Designing a Minibinder for a MoaD/ThiS Family Protein

Our starting design was a helical minibinder of 85 residues, which rested its first and fourth helices against the strands and loops of a MoaD/ThiS family protein from Candidatus Lokiarchaeota. All structures and binding outcomes here came from computation rather than experiment.

The target sequence: MKEMNSITIELRIFANLRDILGFKITKLDITKGSTIRDLLFYIRDNFSAGADFIQNVLDSTGEKMLPYVKILINGRILMGSNLLKTEINEENSVIAIFPPVGGG

The starting binder: SDEEIEEYLRYLAQFSDDTIREVNEALDAIAKDPEFYRKRLKSIDEGSPIYQGAELVLFIYEKQPEEFLELRDAFRERVRERFGQ

Computed backbone of the complex, before any changes:
Amino acid sequence: MKEMNSITIELRIFANLRDILGFKITKLDITKGSTIRDLLFYIRDNFSAGADFIQNVLDSTGEKMLPYVKILINGRILMGSNLLKTEINEENSVIAIFPPVGGG
Amino acid sequence: SDEEIEEYLRYLAQFSDDTIREVNEALDAIAKDPEFYRKRLKSIDEGSPIYQGAELVLFIYEKQPEEFLELRDAFRERVRERFGQ
Repeated sequence: MKEMNSITIELRIFANLRDILGFKITKLDITKGSTIRDLLFYIRDNFSAGADFIQNVLDSTGEKMLPYVKILINGRILMGSNLLKTEINEENSVIAIFPPVGGG
Repeated sequence: SDEEIEEYLRYLAQFSDDTIREVNEALDAIAKDPEFYRKRLKSIDEGSPIYQGAELVLFIYEKQPEEFLELRDAFRERVRERFGQ
């Protein structure tokens, strides 16, 4: 049952994160106003490969994105020291997570 | 915005020289005919750097087409500076 303060978002997963999580796109119900950090921890806790996922996205403290991991909301790139505190408030937001580019 | 463009350029700067040229071509191809480019992409190895770069710029095109055009122009300049003239 979806709570009255929940929103549905679309999560798009790219590159080697797809191999880790086993999917490319899924829909999630999250609490309206959840931060990006909250979303990442939700993925950690609610998917079987969540522990592997989080190690590829956040540092060991959970306070910083790993270098070259990028997150976009509706095609706009998040940046700055507070990007993990960015709130997700809109129904049907599309959140994309890109890992570092594998080398040449 | 200029700040967002620089963030995209930092991400794209991870690529090898060959892949950077391929992403530059992808930006132009997507601007001309994104659906045709999506079909071409299906034949590219999903594990390749160009596949990852193409998916990023296609996502930006899909959601933020004006930002995509700014990125295309900025990336073209970055390529010109990096590979000469």

The binder's first helix lay across the target's Ile77, Met79 and Val101, while its fourth covered a hydrophobic patch around the target's Leu72 and Phe98. Binder glutamates paired with surrounding lysines and arginines. Each variant was made from, and compared with, the running best, initially this design.

The first replacement was Phe59→Tyr, in the fourth helix, where the ring touched the target's Arg12, Leu72, Gly75, Val94 and Ala96. The variant came out behind in the prediction. Tyrosine kept those neighbours and added hydrogen bonds to the backbone of Gly75 and Val94, which perhaps did not repay the cost of burying a hydroxyl.

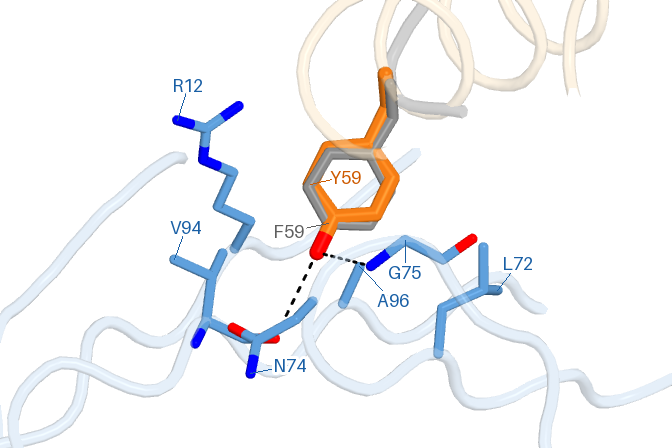
Phe59→Tyr, with the old side chain gray, the new one orange, and target residues, including Leu72, Gly75 and Val94, blue. These views use one predicted model apiece and draw its polar contacts as dashes; the text goes by what most predictions agree on, which may be fewer bonds.

A turn away, Leu56→Val shortened a side chain lying against the target's Leu72 and Phe98. The modelled interface deteriorated. Valine reached only Phe98, suggesting that leucine's length helped cover the patch.

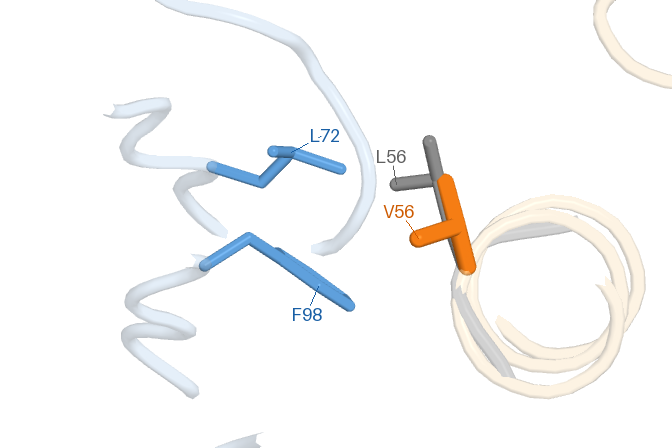
Leu56→Val beside the target's Leu72 and Phe98.

In the same helix, Glu62→Leu replaced the salt-bridge partner of the target's Arg12. This variant was predicted to bind far more weakly. It could not be placed reliably on the target, so the charge pair may have helped position the helix.

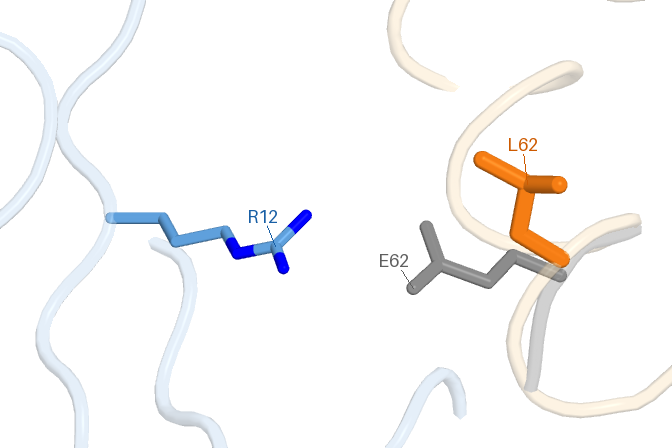
Glu62→Leu with the target's Arg12.

Just past that helix, Gln64→Glu altered a loop residue that hydrogen-bonded to the backbone of the target's Asn74 and touched Gly75 and Arg76. It fell far behind in the prediction. Glutamate stayed against Gly75 and Arg76 but lost the bond, probably because a carboxylate cannot donate a hydrogen as an amide can.

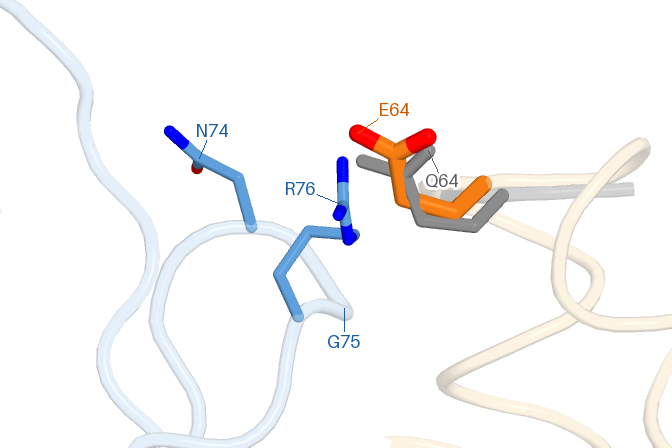
Gln64→Glu near the target's Asn74, Gly75 and Arg76.

Gln52→Tyr changed a fourth-helix residue that met the target's Ala15 and hydrogen-bonded to the backbone of Pro99. The modelled interface deteriorated sharply. Tyrosine touched the target's Ala15 and Val101 without making that bond, and extra packing was apparently a poor substitute.

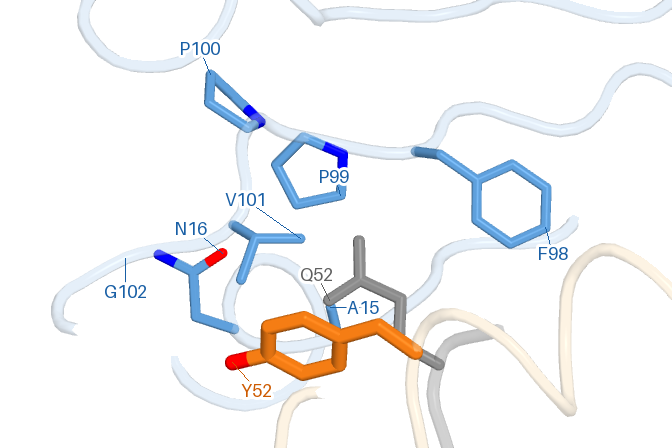
Gln52→Tyr among the target's Ala15, Pro99 and Val101.

Next came two loop replacements together, Phe15→Tyr and Gln64→Asn. The phenylalanine leaned on the target's Val101, and the glutamine bonded to its Asn74. Predicted binding was weaker. Tyrosine still met Val101, while the shorter asparagine lost the bond and touched only the target's Gly75. Lost reach was a plausible cause, though either replacement could have contributed.

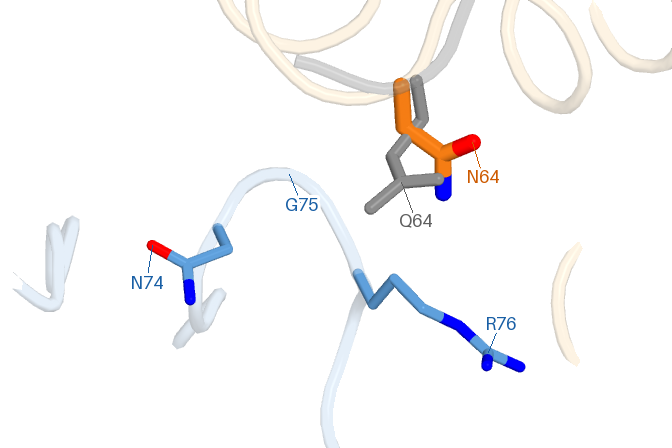
Gln64→Asn beside the target's Asn74, Gly75 and Arg76.

Phe59→Asn put a small amide where the ring had covered the target's Leu72, Val94 and Ala96. The prediction placed it far behind. No dependable binding arrangement emerged, consistent with a polar group being ill suited to this greasy surface.

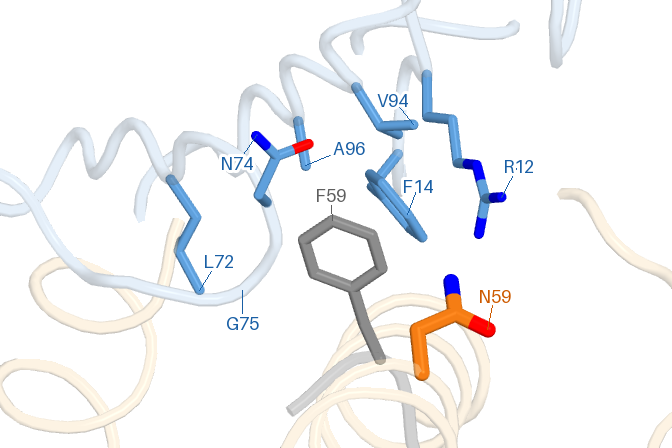
Phe59→Asn, laid onto the earlier design's pose, near the target's Leu72, Val94 and Ala96.

Glu46→Thr replaced a loop glutamate paired with the target's Lys24. The modelled interface deteriorated. Threonine found no lasting contact, and the binder's Gln14 lost its hydrogen bond to the backbone of the target's Val101. Either loss might have mattered.

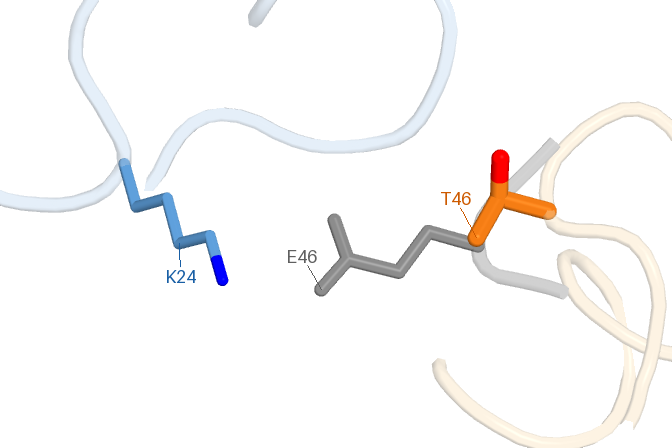
Glu46→Thr with the target's Lys24.

Still on the starting design, Glu35→Asp was combined with Phe59→Leu. The glutamate, in the third helix, had no regular target partner, whereas the ring spanned the target's strands from Arg12 to Leu72. This variant came out ahead in the prediction, and both replacements entered the running best. Asp35 remained off the interface, and Leu59 touched only the target's Leu72. A compact hydrophobic residue may have fitted more easily, but the reduced contacts did not explain the gain, and neither replacement was tested alone.

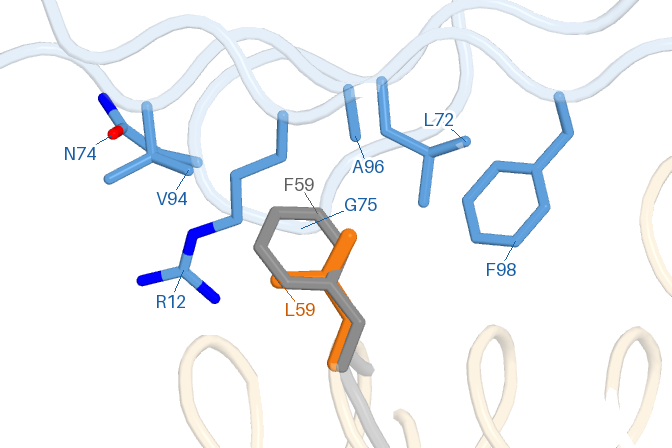
Phe59→Leu near the target's Arg12, Leu72 and Phe98.

Glu46→Ser and Leu59→His then changed the partners of the target's Lys24 and Leu72, respectively. The pair was predicted to bind much more weakly, and its placement was uncertain. Removing a charge pair and putting a polar ring on the hydrophobic patch could each have hurt.

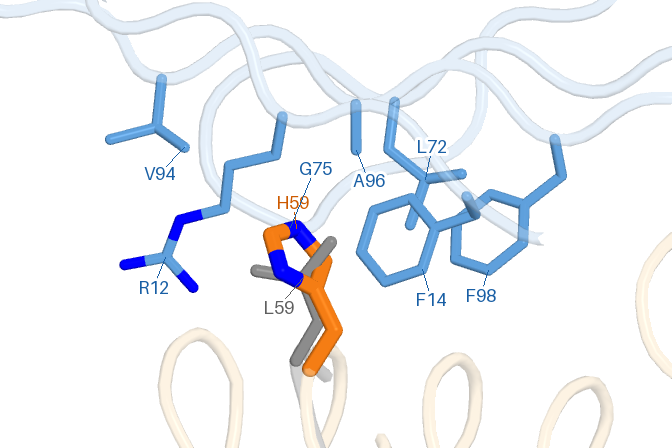
Leu59→His among the target's Leu72, Val94 and Phe98.

Phe36→Ala removed a third-helix ring that had no consistent contact with the target. It came out far behind in the prediction, without a trustworthy bound arrangement. Interface contacts offered no explanation, but the ring may have supported the binder's own fold.

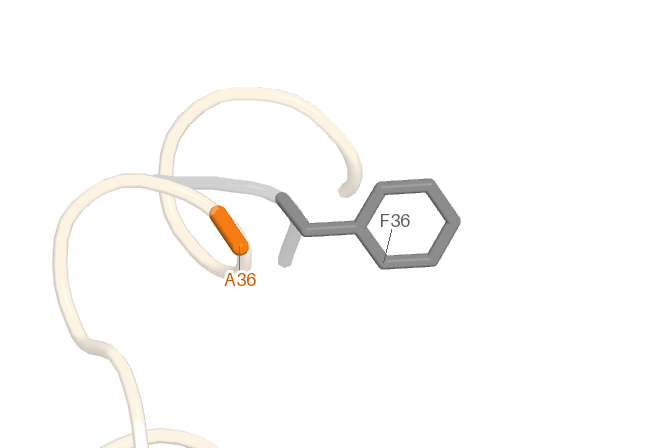
Phe36→Ala, with no target residue near enough to draw.

Lys63→Leu changed a fourth-helix residue that touched the target's Asn74, Gly75 and Val94, close to the like charge of Arg12. Predicted binding was about the same, and lysine stayed. Leucine kept the packing and removed the charge. The binder's Tyr8 also gained contact with the target's Leu72, and its Leu59 with the target's Arg12 and Phe98, apparently to no net benefit.

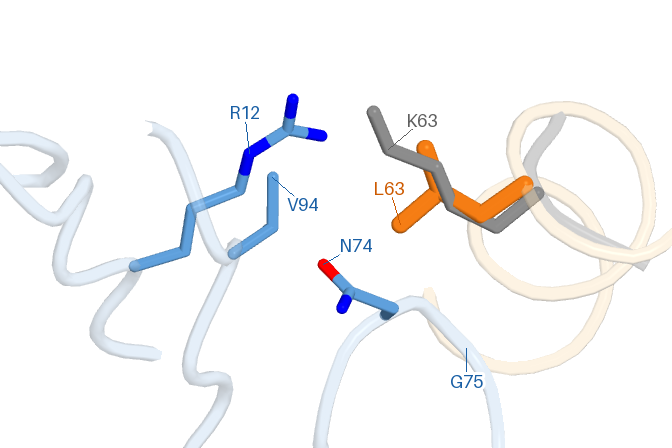
Lys63→Leu beside the target's Arg12, Asn74, Gly75 and Val94.

Glu46→Asp shortened the loop's partner for the target's Lys24 while preserving its charge. The modelled interface deteriorated greatly. The salt bridge survived, but the binder's Glu3 and Leu59 lost touch with the target's Met79 and Leu72, respectively. Holding that bridge with a shorter side chain may have shifted the binder.

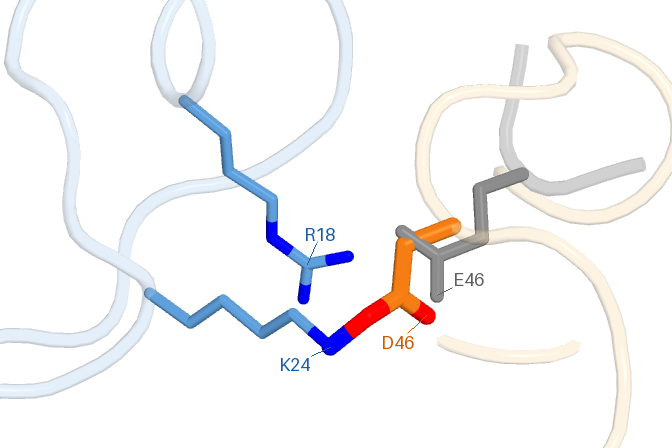
Glu46→Asp near the target's Arg18 and Lys24.

Phe15→Glu exchanged the loop ring resting on the target's Val101 for an acid. Binding was predicted to be far weaker, and no convincing complex resulted. A carboxylate was presumably a poor cover for valine's nonpolar surface.

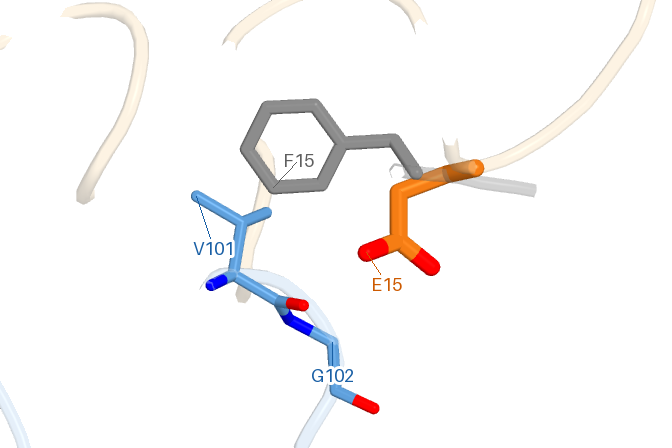
Phe15→Glu with the target's Val101 and Gly102.

Glu67→Gln neutralized a fifth-helix residue with no persistent target contact. The modelled interface improved, and the replacement was carried forward. Glutamine only grazed the target's Gly75 and Arg76, while the binder's Tyr8 gained contact with the target's Leu72. The benefit may therefore have been indirect.

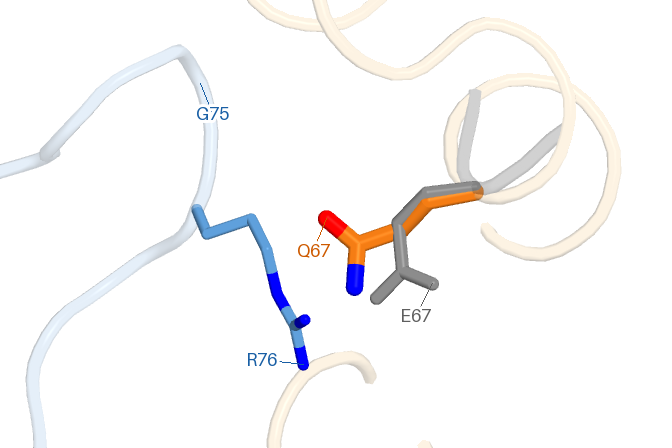
Glu67→Gln near the target's Gly75 and Arg76.

In the first helix, Tyr8→Leu replaced a residue that lay against the target's Leu72 and Ile77 and hydrogen-bonded to the backbone of Gly75 and Ile77. The variant was predicted to bind more tightly and became the running best. Leucine retained only the packing against Ile77, but the binder's Ile60 now reached the target's Leu72. Less bulk may have let the fourth helix settle closer, outweighing the lost bonds.

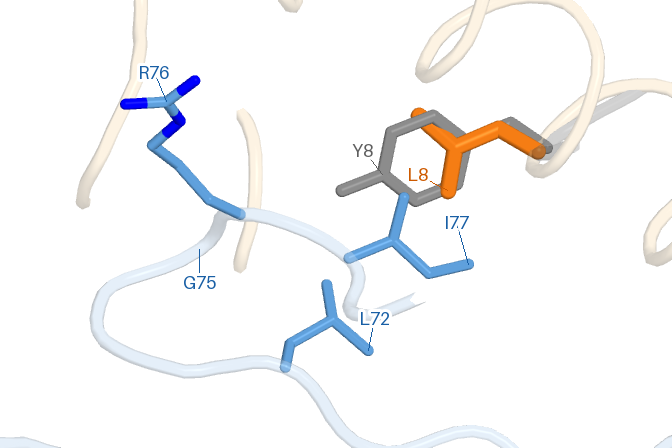
Tyr8→Leu beside the target's Leu72, Gly75 and Ile77.

That variant was the best overall, far ahead of the start in the prediction and with a confidently modelled interface. It carried Tyr8→Leu, Glu35→Asp, Phe59→Leu and Glu67→Gln.

The final binder: SDEEIEELLRYLAQFSDDTIREVNEALDAIAKDPDFYRKRLKSIDEGSPIYQGAELVLLIYEKQPEQFLELRDAFRERVRERFGQ

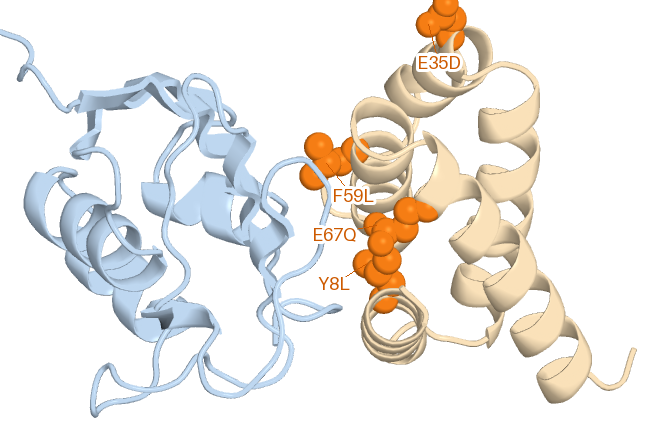
The final complex, with the target pale blue, the binder pale orange, and side chains that differ from the start as orange spheres.

So what did this target want? At the centre, the predictions favored aliphatic packing: the binder's Leu56, Leu59 and Ile60 over the target's Leu72, and its Leu8 against the target's Ile77. They also favored keeping the binder's Phe15 as a nonpolar cover for the target's Val101.

Around that centre, they favored polar side chains with sufficient reach: glutamines at binder positions 52 and 64 to bond with the target's backbone, and glutamates at 46 and 62 for the target's Lys24 and Arg12. Neutral glutamine was preferred at binder position 67, while 63 accepted lysine or leucine. The predictions argued against shortening binder residues 46, 56 or 64, putting polar groups at 59 or acids at 15 or 64, and stripping the ring from the binder's Phe36, even though it lay outside the interface.